# Minibinder mutations against a Bifidobacterium very short patch repair endonuclease

The target was the very short patch repair endonuclease from Bifidobacterium, or possibly one domain of it.

Target sequence: MLYALQVAGSQNKTTAEKSSYMEPLLSRLRSRLFRDGFRFRKYDDRYPGPPDIALPKYRIMIFVDPCLWHDRSECKRKAFPPEMLRIWQDAHATQWEETLEDRQRLVDEGWTVLSYWECRFCDNRRREKRLKAFLSDVRRAARLSRQ

Starting binder sequence: MTMKEKFLALLKLALKNNIPQGDVMKAMYFFVERGDEPEFQKKLEKLIEQVTAVAFDKGGLTEKEKQEKIKKLVRAFLKDVNQ

The two are predicted to dock like this:
């Protein structure tokens, strides 16, 4: 339960730490990377973003974004009403633009940026398949970084 | 619209459309980090505490009961800040 009590009163930090709601998913992805032999850093402040997971050895940056940040037509969850979507998208537009700029800076600096929506991992029945695909993406990017 | 107004509009729509409380909580976390009205922020932080206590209750509430309790908390919050 480490959510808003840490942000009482000001925009303390960045969205870079993500809300505590996202930490269970991020912890699961990190655990799977660690078991697959990867070593990484969490929320590395030296980089734009900062990334949710950084693998500097392979120049890979990984971002996982909450479902509420993307176009509802792409979301695998039940769609929210259009009016709700418009208000939500307007509320985070500036922050989302800054996020995209940060990722573009990483790409311009030669990093491989892997981005995933939270909803990719939300279906319990398909989660293991999606985790394996995530690991496959990272392994492929790591092999390509050595070429 | 201000961030407060956007959040209140989202909460009202979430109640009207019976949006699952997990998604409502994500909105709460987003807006609590971005508010600039101290009194409103205090009320939102209290709401988040109350909602979190219900959502992670170990005392045997069903998910339906949790959702109904959270909806009541959201309604009371809206009455308090809009009245």
């Amino acid at each position: 339960m480490l959510y808003a009590l840490q942000v009482a009163g000001s925009q303390n930090k960045t969205t870079a730490e993500k809300s505590s709601y996202m930490e269970p998913l991020l912890s699961r992805l990190r655990s799977r990377l660690f078991r697959d032999g990867f070593r990484f850093r969490k929320y590395d402040d030296r980089y734009p973003g900062p990334p949710d997971i950084a693998l500097p050895k392979y120049r890979i940056m990984i971002f996982v974004d909450p479902c509420l940040w993307h176009d509802r037509s792409e979301c695998k969850r039940k769609a929210f009403p259009p009016e709700m979507l418009r208000i939500w998208q307007d509320a985070h537009a500036t922050q989302w633009e800054e996020t995209l700029e940060d990722r573009q800076r990483l790409v311009d600096e030669g990093w491989t940026v892997l981005s995933y929506w939270e909803c990719r991992f939300c279906d319990n029945r398909r989660r293991e398949k999606r985790l394996k695909a995530f690991l496959s993406d990272v392994r492929r990017a790591a092999r390509l970084s050595r070429q | 619209m201000t961030m407060k107004e956007k959040f209140l509009a989202l909460l009202k729509l979430a109640l009207k459309n019976n949006i699952p409380q997990g998604d409502v909580m994500k909105a709460m976390y987003f807006f609590v980090e971005r508010g600039d009205e101290p009194e409103f922020q205090k009320k939102l932080e209290k709401l988040i505490e109350q909602v979190t206590a219900v959502a992670f209750d170990k005392g045997g509430l069903t998910e339906k009961e949790k959702q109904e309790k959270i909806k009541k908390l959201v309604r009371a919050f809206l009455k308090d800040v809009n009245q």

All structures and binding changes described here are a computational model's predictions, not experimental observations.

## Polar contacts of the binder helices

The first design combined two binder mutations, Ala14 to Tyr and Asp23 to Ser, and was predicted to be strongly deleterious relative to the starting binder. Ala14, in helix 1, had only grazed target Met84, while Asp23, in helix 2, had formed a salt bridge with target Arg77 and rested against target Phe80. The variant could not be placed on the target with confidence. Serine lacks the charge for that salt bridge, and tyrosine may have been too bulky for the alanine site, but the two effects could not be separated. The starting binder remained the current lead.

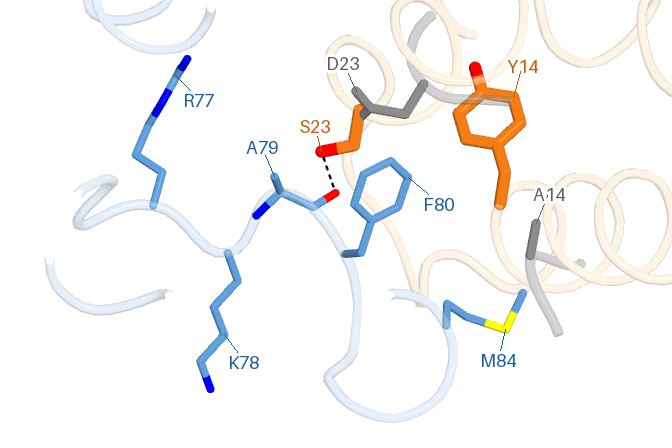
Binder Asp23 to Ser and Ala14 to Tyr near target Arg77, Phe80 and Met84, with old side chains in gray, new ones in orange and target residues in blue. Dashes in these pictures mark polar contacts in a single prediction; the text goes by what most predictions agree on, which may be fewer bonds.

With Arg34 to Leu and Glu45 to Val, computed binding went down sharply. Binder Arg34, in helix 2, had made a hydrogen bond to target Gln95, and Glu45, in helix 3, had lain at the edge of target Val7. No reliable binding mode emerged. A leucine side chain cannot make that hydrogen bond, which may have mattered, although both mutations replaced a charged residue with a hydrophobic one and either could have been responsible.

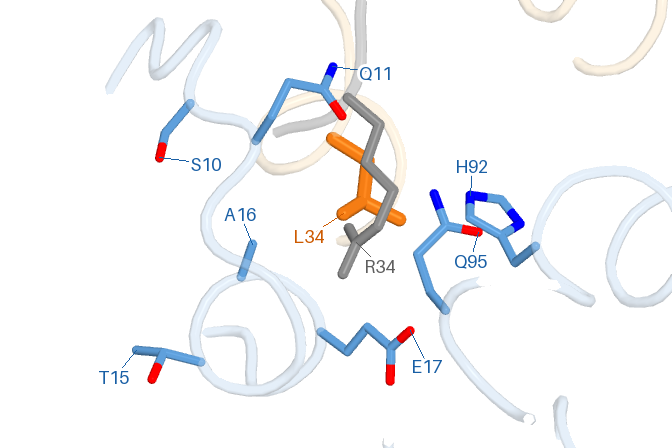
Binder Arg34 to Leu, shown with target residues including Glu17, His92 and Gln95.

Asn17 to Asp was predicted to weaken binding greatly. This helix 1 residue of the binder had packed against target Pro81, and the variant had no well-defined position on the target. Aspartate is nearly the same shape as asparagine, so the likelier cause was the new negative charge or the loss of the amide hydrogen-bond donor.

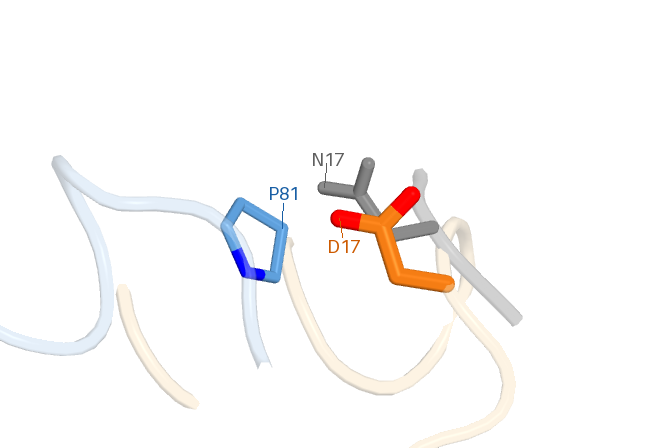
Binder Asn17 to Asp beside target Pro81, with the variant laid onto the earlier design's pose.

For Lys6 to Arg, the predicted effect was strongly negative. In helix 1 of the binder, Lys6 had lain against target Ile87 and Ala91 and formed a salt bridge with target Asp90. Arginine preserved the charge, yet the modelled complex became uncertain. Its broader, flat guanidinium group may have fitted this site less well than the slender lysine. The starting binder was still the current lead.

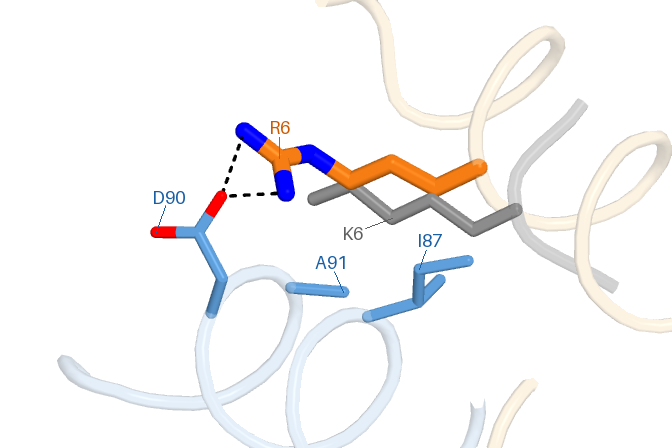
Binder Lys6 to Arg with target Ile87, Asp90 and Ala91.

## Helix 2 and the start of helix 1

Glu33 to Leu was predicted to be beneficial. The glutamate, in helix 2 of the binder, had made no consistent contact with the target, whereas the leucine packed against target Ala16 and Glu17. The binder also shifted: its Phe30 reached target Glu17, and its Arg34 came against target Lys13 and formed a salt bridge with that same Glu17. Exchanging an acid for a hydrophobic side chain plausibly let helix 2 settle beside the acidic target residue. This design became the current lead.

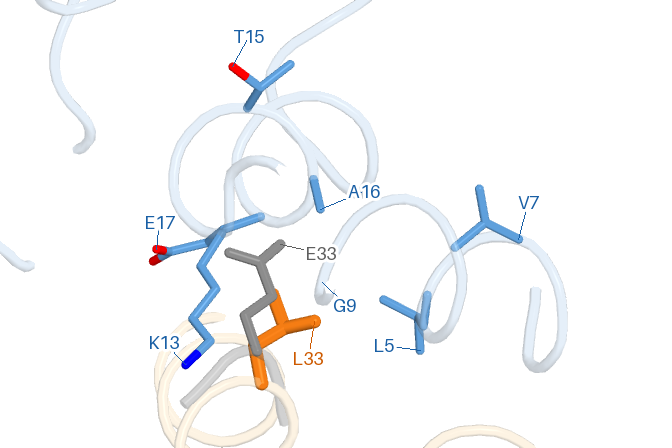
Binder Glu33 to Leu near target Leu5, Lys13, Ala16 and Glu17.

A design carrying Leu13 to Phe and Lys26 to Ile was inferior to the current lead by the score. Binder Leu13, in helix 1, had packed against target Glu83 and Met84, but the phenylalanine found no lasting partner. Binder Lys26, in helix 2, had contacted target Tyr21 and formed a salt bridge with target Glu118, despite lying near the like-charged target Arg77. The isoleucine touched target Ser20 and Tyr21 but could not keep the salt bridge. The binder adopted a different pose, and the loss could not be assigned to either mutation alone.

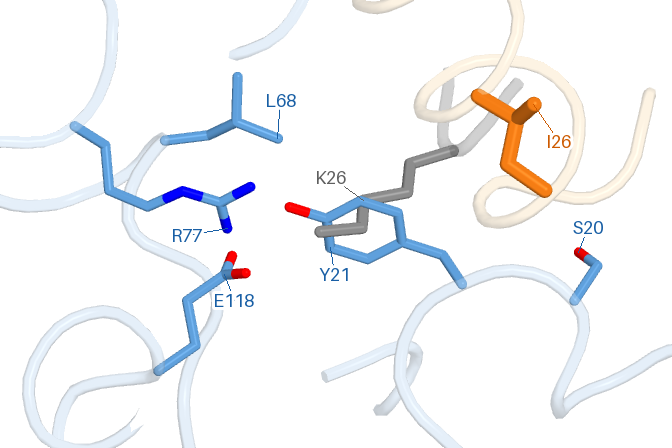
Binder Lys26 to Ile among target Ser20, Tyr21, Leu68, Arg77 and Glu118.

Met3 to Ser lowered computed binding by a large margin. In the current lead, this residue near the start of binder helix 1 had only brushed target Ala91, yet the variant had no dependable pose. So marginal a contact did not explain the result. Serine favors helices less than methionine does, so an effect on the binder's own structure was possible.

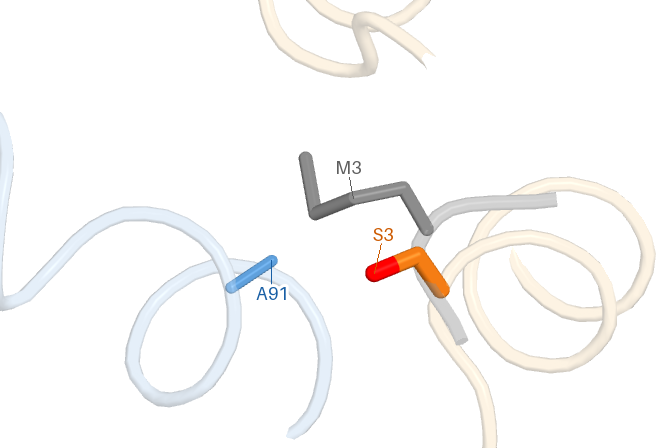
Binder Met3 to Ser beside target Ala91.

Lys6 to Ala was predicted to be highly deleterious. Alanine could neither pair with target Asp90 nor reach as far across target Ile87 and Ala91 as the binder's lysine had, and the model did not settle on a complex. Taken with the arginine variant, this suggested that the site depended on lysine's particular combination of shape and charge. The Leu33 design remained the current lead.

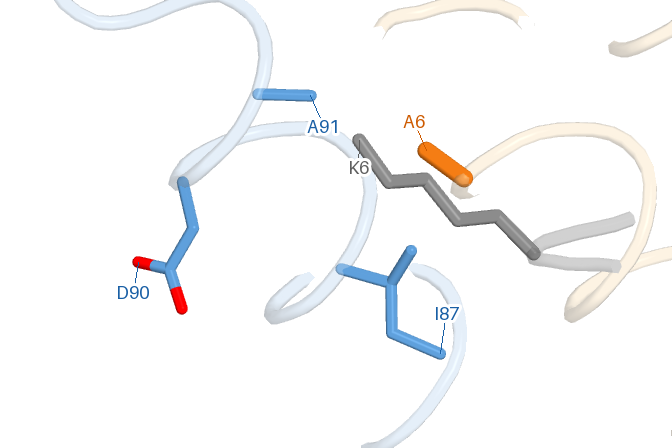
Binder Lys6 to Ala with target Ile87, Asp90 and Ala91.

## The surface around target Trp88

The predicted effect of Phe31 to Thr was negative and large. Binder Phe31, in helix 2, had packed against target Trp88 and Ala91, while the threonine only skimmed target Ala91 and His92. The binder shifted, bringing its Met3 against target Ala91 and its Ala27 against target Trp88. At the same time, binder Tyr29 lost target Ser20, and binder Phe30 lost target Glu17 and Ala91. A small polar side chain apparently could not replace the ring's hydrophobic packing on the tryptophan.

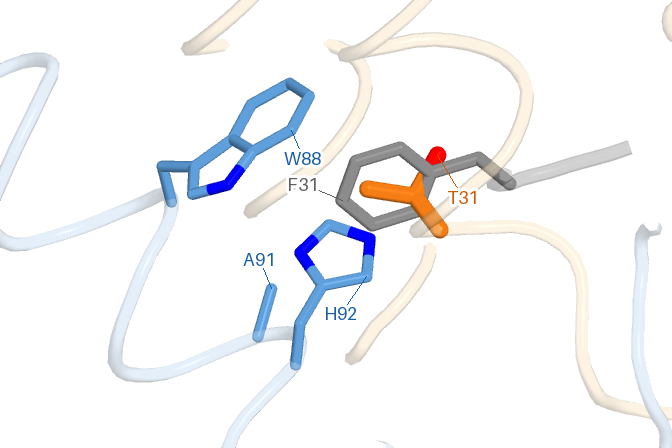
Binder Phe31 to Thr facing target Trp88, Ala91 and His92.

Computed binding also went down steeply with Leu10 to Tyr. From helix 1, the binder's leucine had nestled against target Met84, Ile87 and Trp88. The variant gave no trustworthy pose, perhaps because a larger, rigid ring ending in a hydroxyl did not fit this hydrophobic patch.

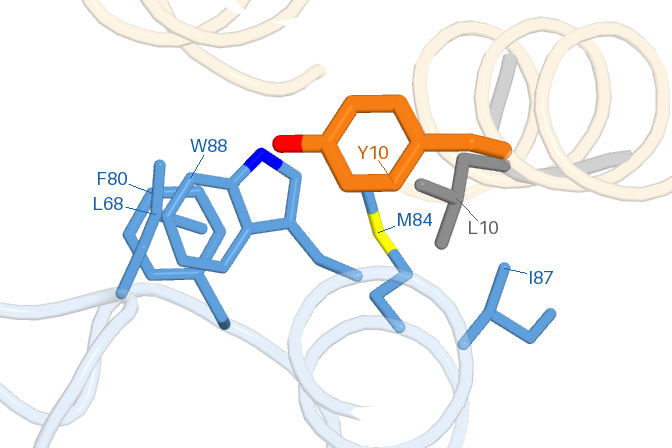
Binder Leu10 to Tyr near target Met84, Ile87 and Trp88.

Phe31 to Tyr was predicted to weaken binding severely. The mutation added only a hydroxyl to the binder ring that had lain on target Trp88 and Ala91, but the binder's placement became uncertain. As with threonine, a polar group may have been unwelcome here, and the extra length may also have caused crowding.

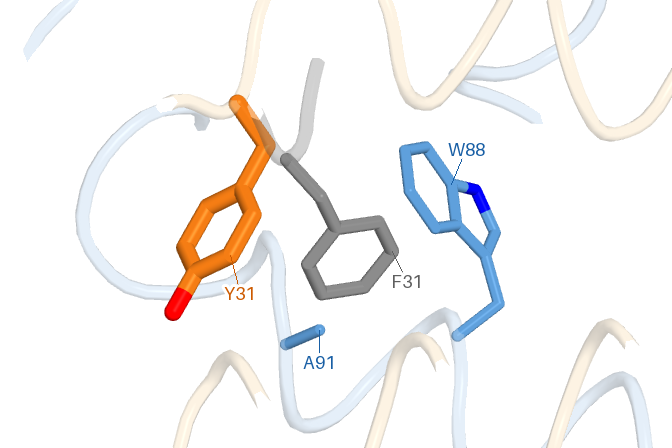
Binder Phe31 to Tyr beside target Trp88 and Ala91, with the variant laid onto the earlier design's pose.

The combination of Phe31 to Met and Leu33 to Ala was far inferior by the score. Methionine kept binder position 31 hydrophobic but removed the ring that had met target Trp88 and Ala91. Alanine shortened the side chain that had covered target Ala16 and Glu17. No convincing complex was obtained, and because two packing sites changed together, methionine's own suitability stayed unresolved.

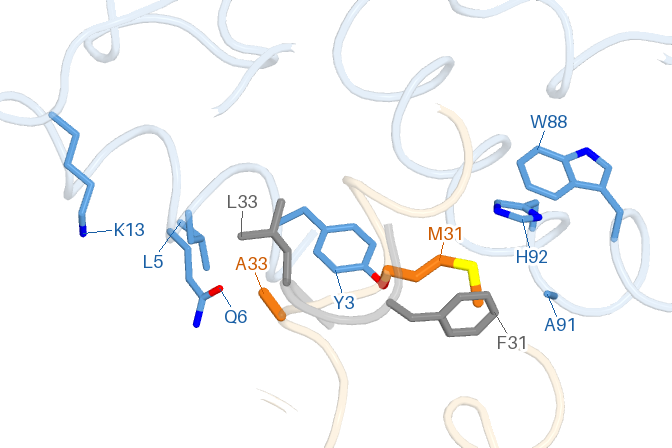
Binder Leu33 to Ala and Phe31 to Met, with target residues including Leu5, Lys13, Trp88 and Ala91.

Asn18 to Asp together with Ala27 to Ile was predicted to strengthen binding. Binder position 18, in the loop after helix 1, made only glancing contact with target Lys78 both before and after. In helix 2, Ala27 had scarcely reached target Leu68, whereas the isoleucine packed against it. Better hydrophobic filling was a plausible explanation, although attraction between the new aspartate and target Lys78 could have contributed, and neither mutation was tested alone. Both were carried forward in the current lead.

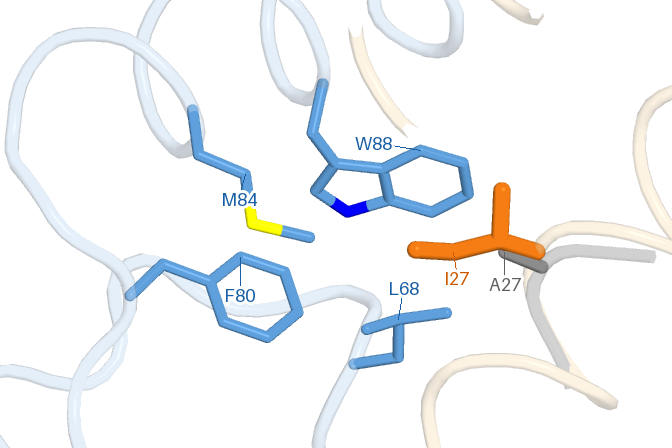
Binder Ala27 to Ile near target Leu68, Phe80, Met84 and Trp88.

## Contacts from helices 1, 2 and 3

Asn17 to Leu was predicted to be deleterious. In the current lead, binder Asn17 had packed against target Pro81 and shared a backbone hydrogen bond with target Lys78. The leucine made no persistent target contact, and the binder took up another pose. Since both aspartate and leucine had fared worse, the site appeared to favor asparagine's neutral, polar amide.

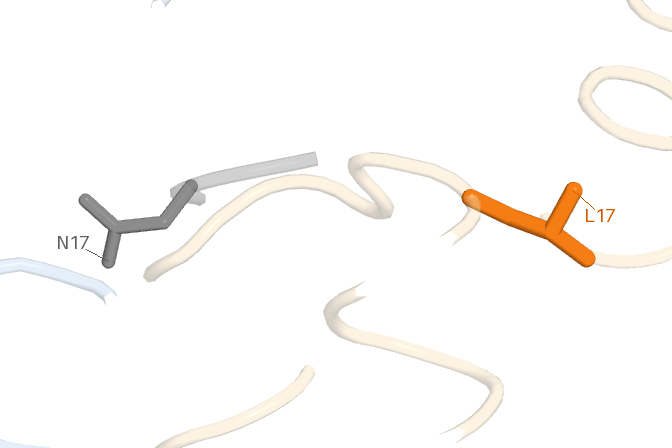
Binder Asn17 to Leu, with the old binder laid onto the new pose and no target residue close enough to be drawn.

With Ile48 to Thr, computed binding went up. The isoleucine, in helix 3 of the binder, had been in faint contact with target Leu2 and Leu5, and the threonine packed against target Leu2. Elsewhere, binder Glu49 gained a hydrogen bond to the backbone of target Leu2, binder Leu33 reached target Leu5, and binder Phe56 met target Tyr21. The smaller side chain may have allowed the target's N-terminal segment to lie closer. This design became the current lead.

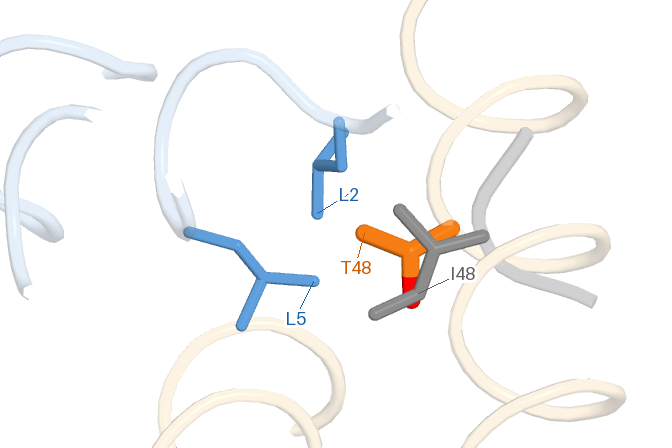
Binder Ile48 to Thr with target Leu2 and Leu5.

For Lys26 to Gly, the predicted effect was negative. The binder's lysine had packed against target Tyr21, Pro66 and Leu68 and paired with target Glu118. Glycine had only fleeting contact with target Glu17, Tyr21 and Leu68, and the hydrogen bond from binder Glu49 to target Leu2 disappeared. Both replacements at this position had removed the salt bridge, suggesting that it outweighed any repulsion from target Arg77. Glycine may also have loosened the helix. The mutation was not retained.

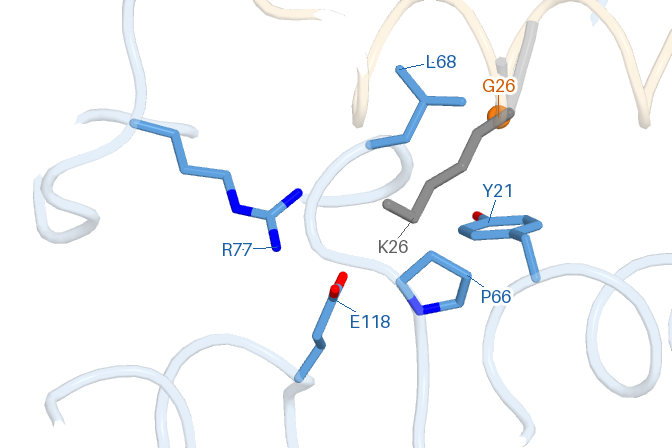
Binder Lys26 to Gly among target Tyr21, Pro66, Leu68, Arg77 and Glu118.

## The resulting complex

The best design overall carried Asn18 to Asp, Ala27 to Ile, Glu33 to Leu and Ile48 to Thr. Its predicted binding was far better than that of the starting binder, and its interface was modelled with confidence.

Final binder sequence: MTMKEKFLALLKLALKNDIPQGDVMKIMYFFVLRGDEPEFQKKLEKLTEQVTAVAFDKGGLTEKEKQEKIKKLVRAFLKDVNQ

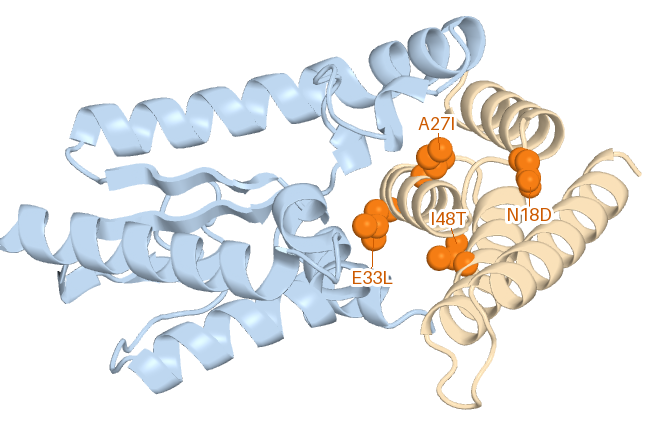
The whole final complex, with the target in pale blue, the binder in pale orange and side chains that differ from the start as orange spheres.

## What the predictions favored

The predictions favored closely fitting hydrophobic side chains over target Leu68, Met84, Ile87, Trp88 and Ala91. Binder Leu10 and Phe31 had the clearest support, with Leu13, Ile19, Ile27 and Phe30 completing the packing on and around this surface. Toward the target's N-terminus, the model preferred leucine to glutamate at binder position 33 and the smaller threonine to isoleucine at position 48, alongside contacts from binder Tyr29, Glu45, Glu49 and Phe56.

Among polar residues, the predictions favored binder Lys6 opposite target Asp90, binder Lys26 opposite target Glu118, and a neutral asparagine at binder position 17 beside target Pro81. Binder Asp23 and Arg34 paired with target Arg77 and Glu17, respectively, although each had been mutated only together with another residue.

The changes to avoid, by these predictions, were tyrosine at binder position 10, a hydroxyl-bearing side chain at 31, removal of either lysine salt bridge, and serine at 3. Even conservative exchanges, namely Lys6 to Arg, Asn17 to Asp and Phe31 to Tyr, carried large predicted costs. Each of the retained mutations lay at a position that, just before the change, had made little or no contact with the target.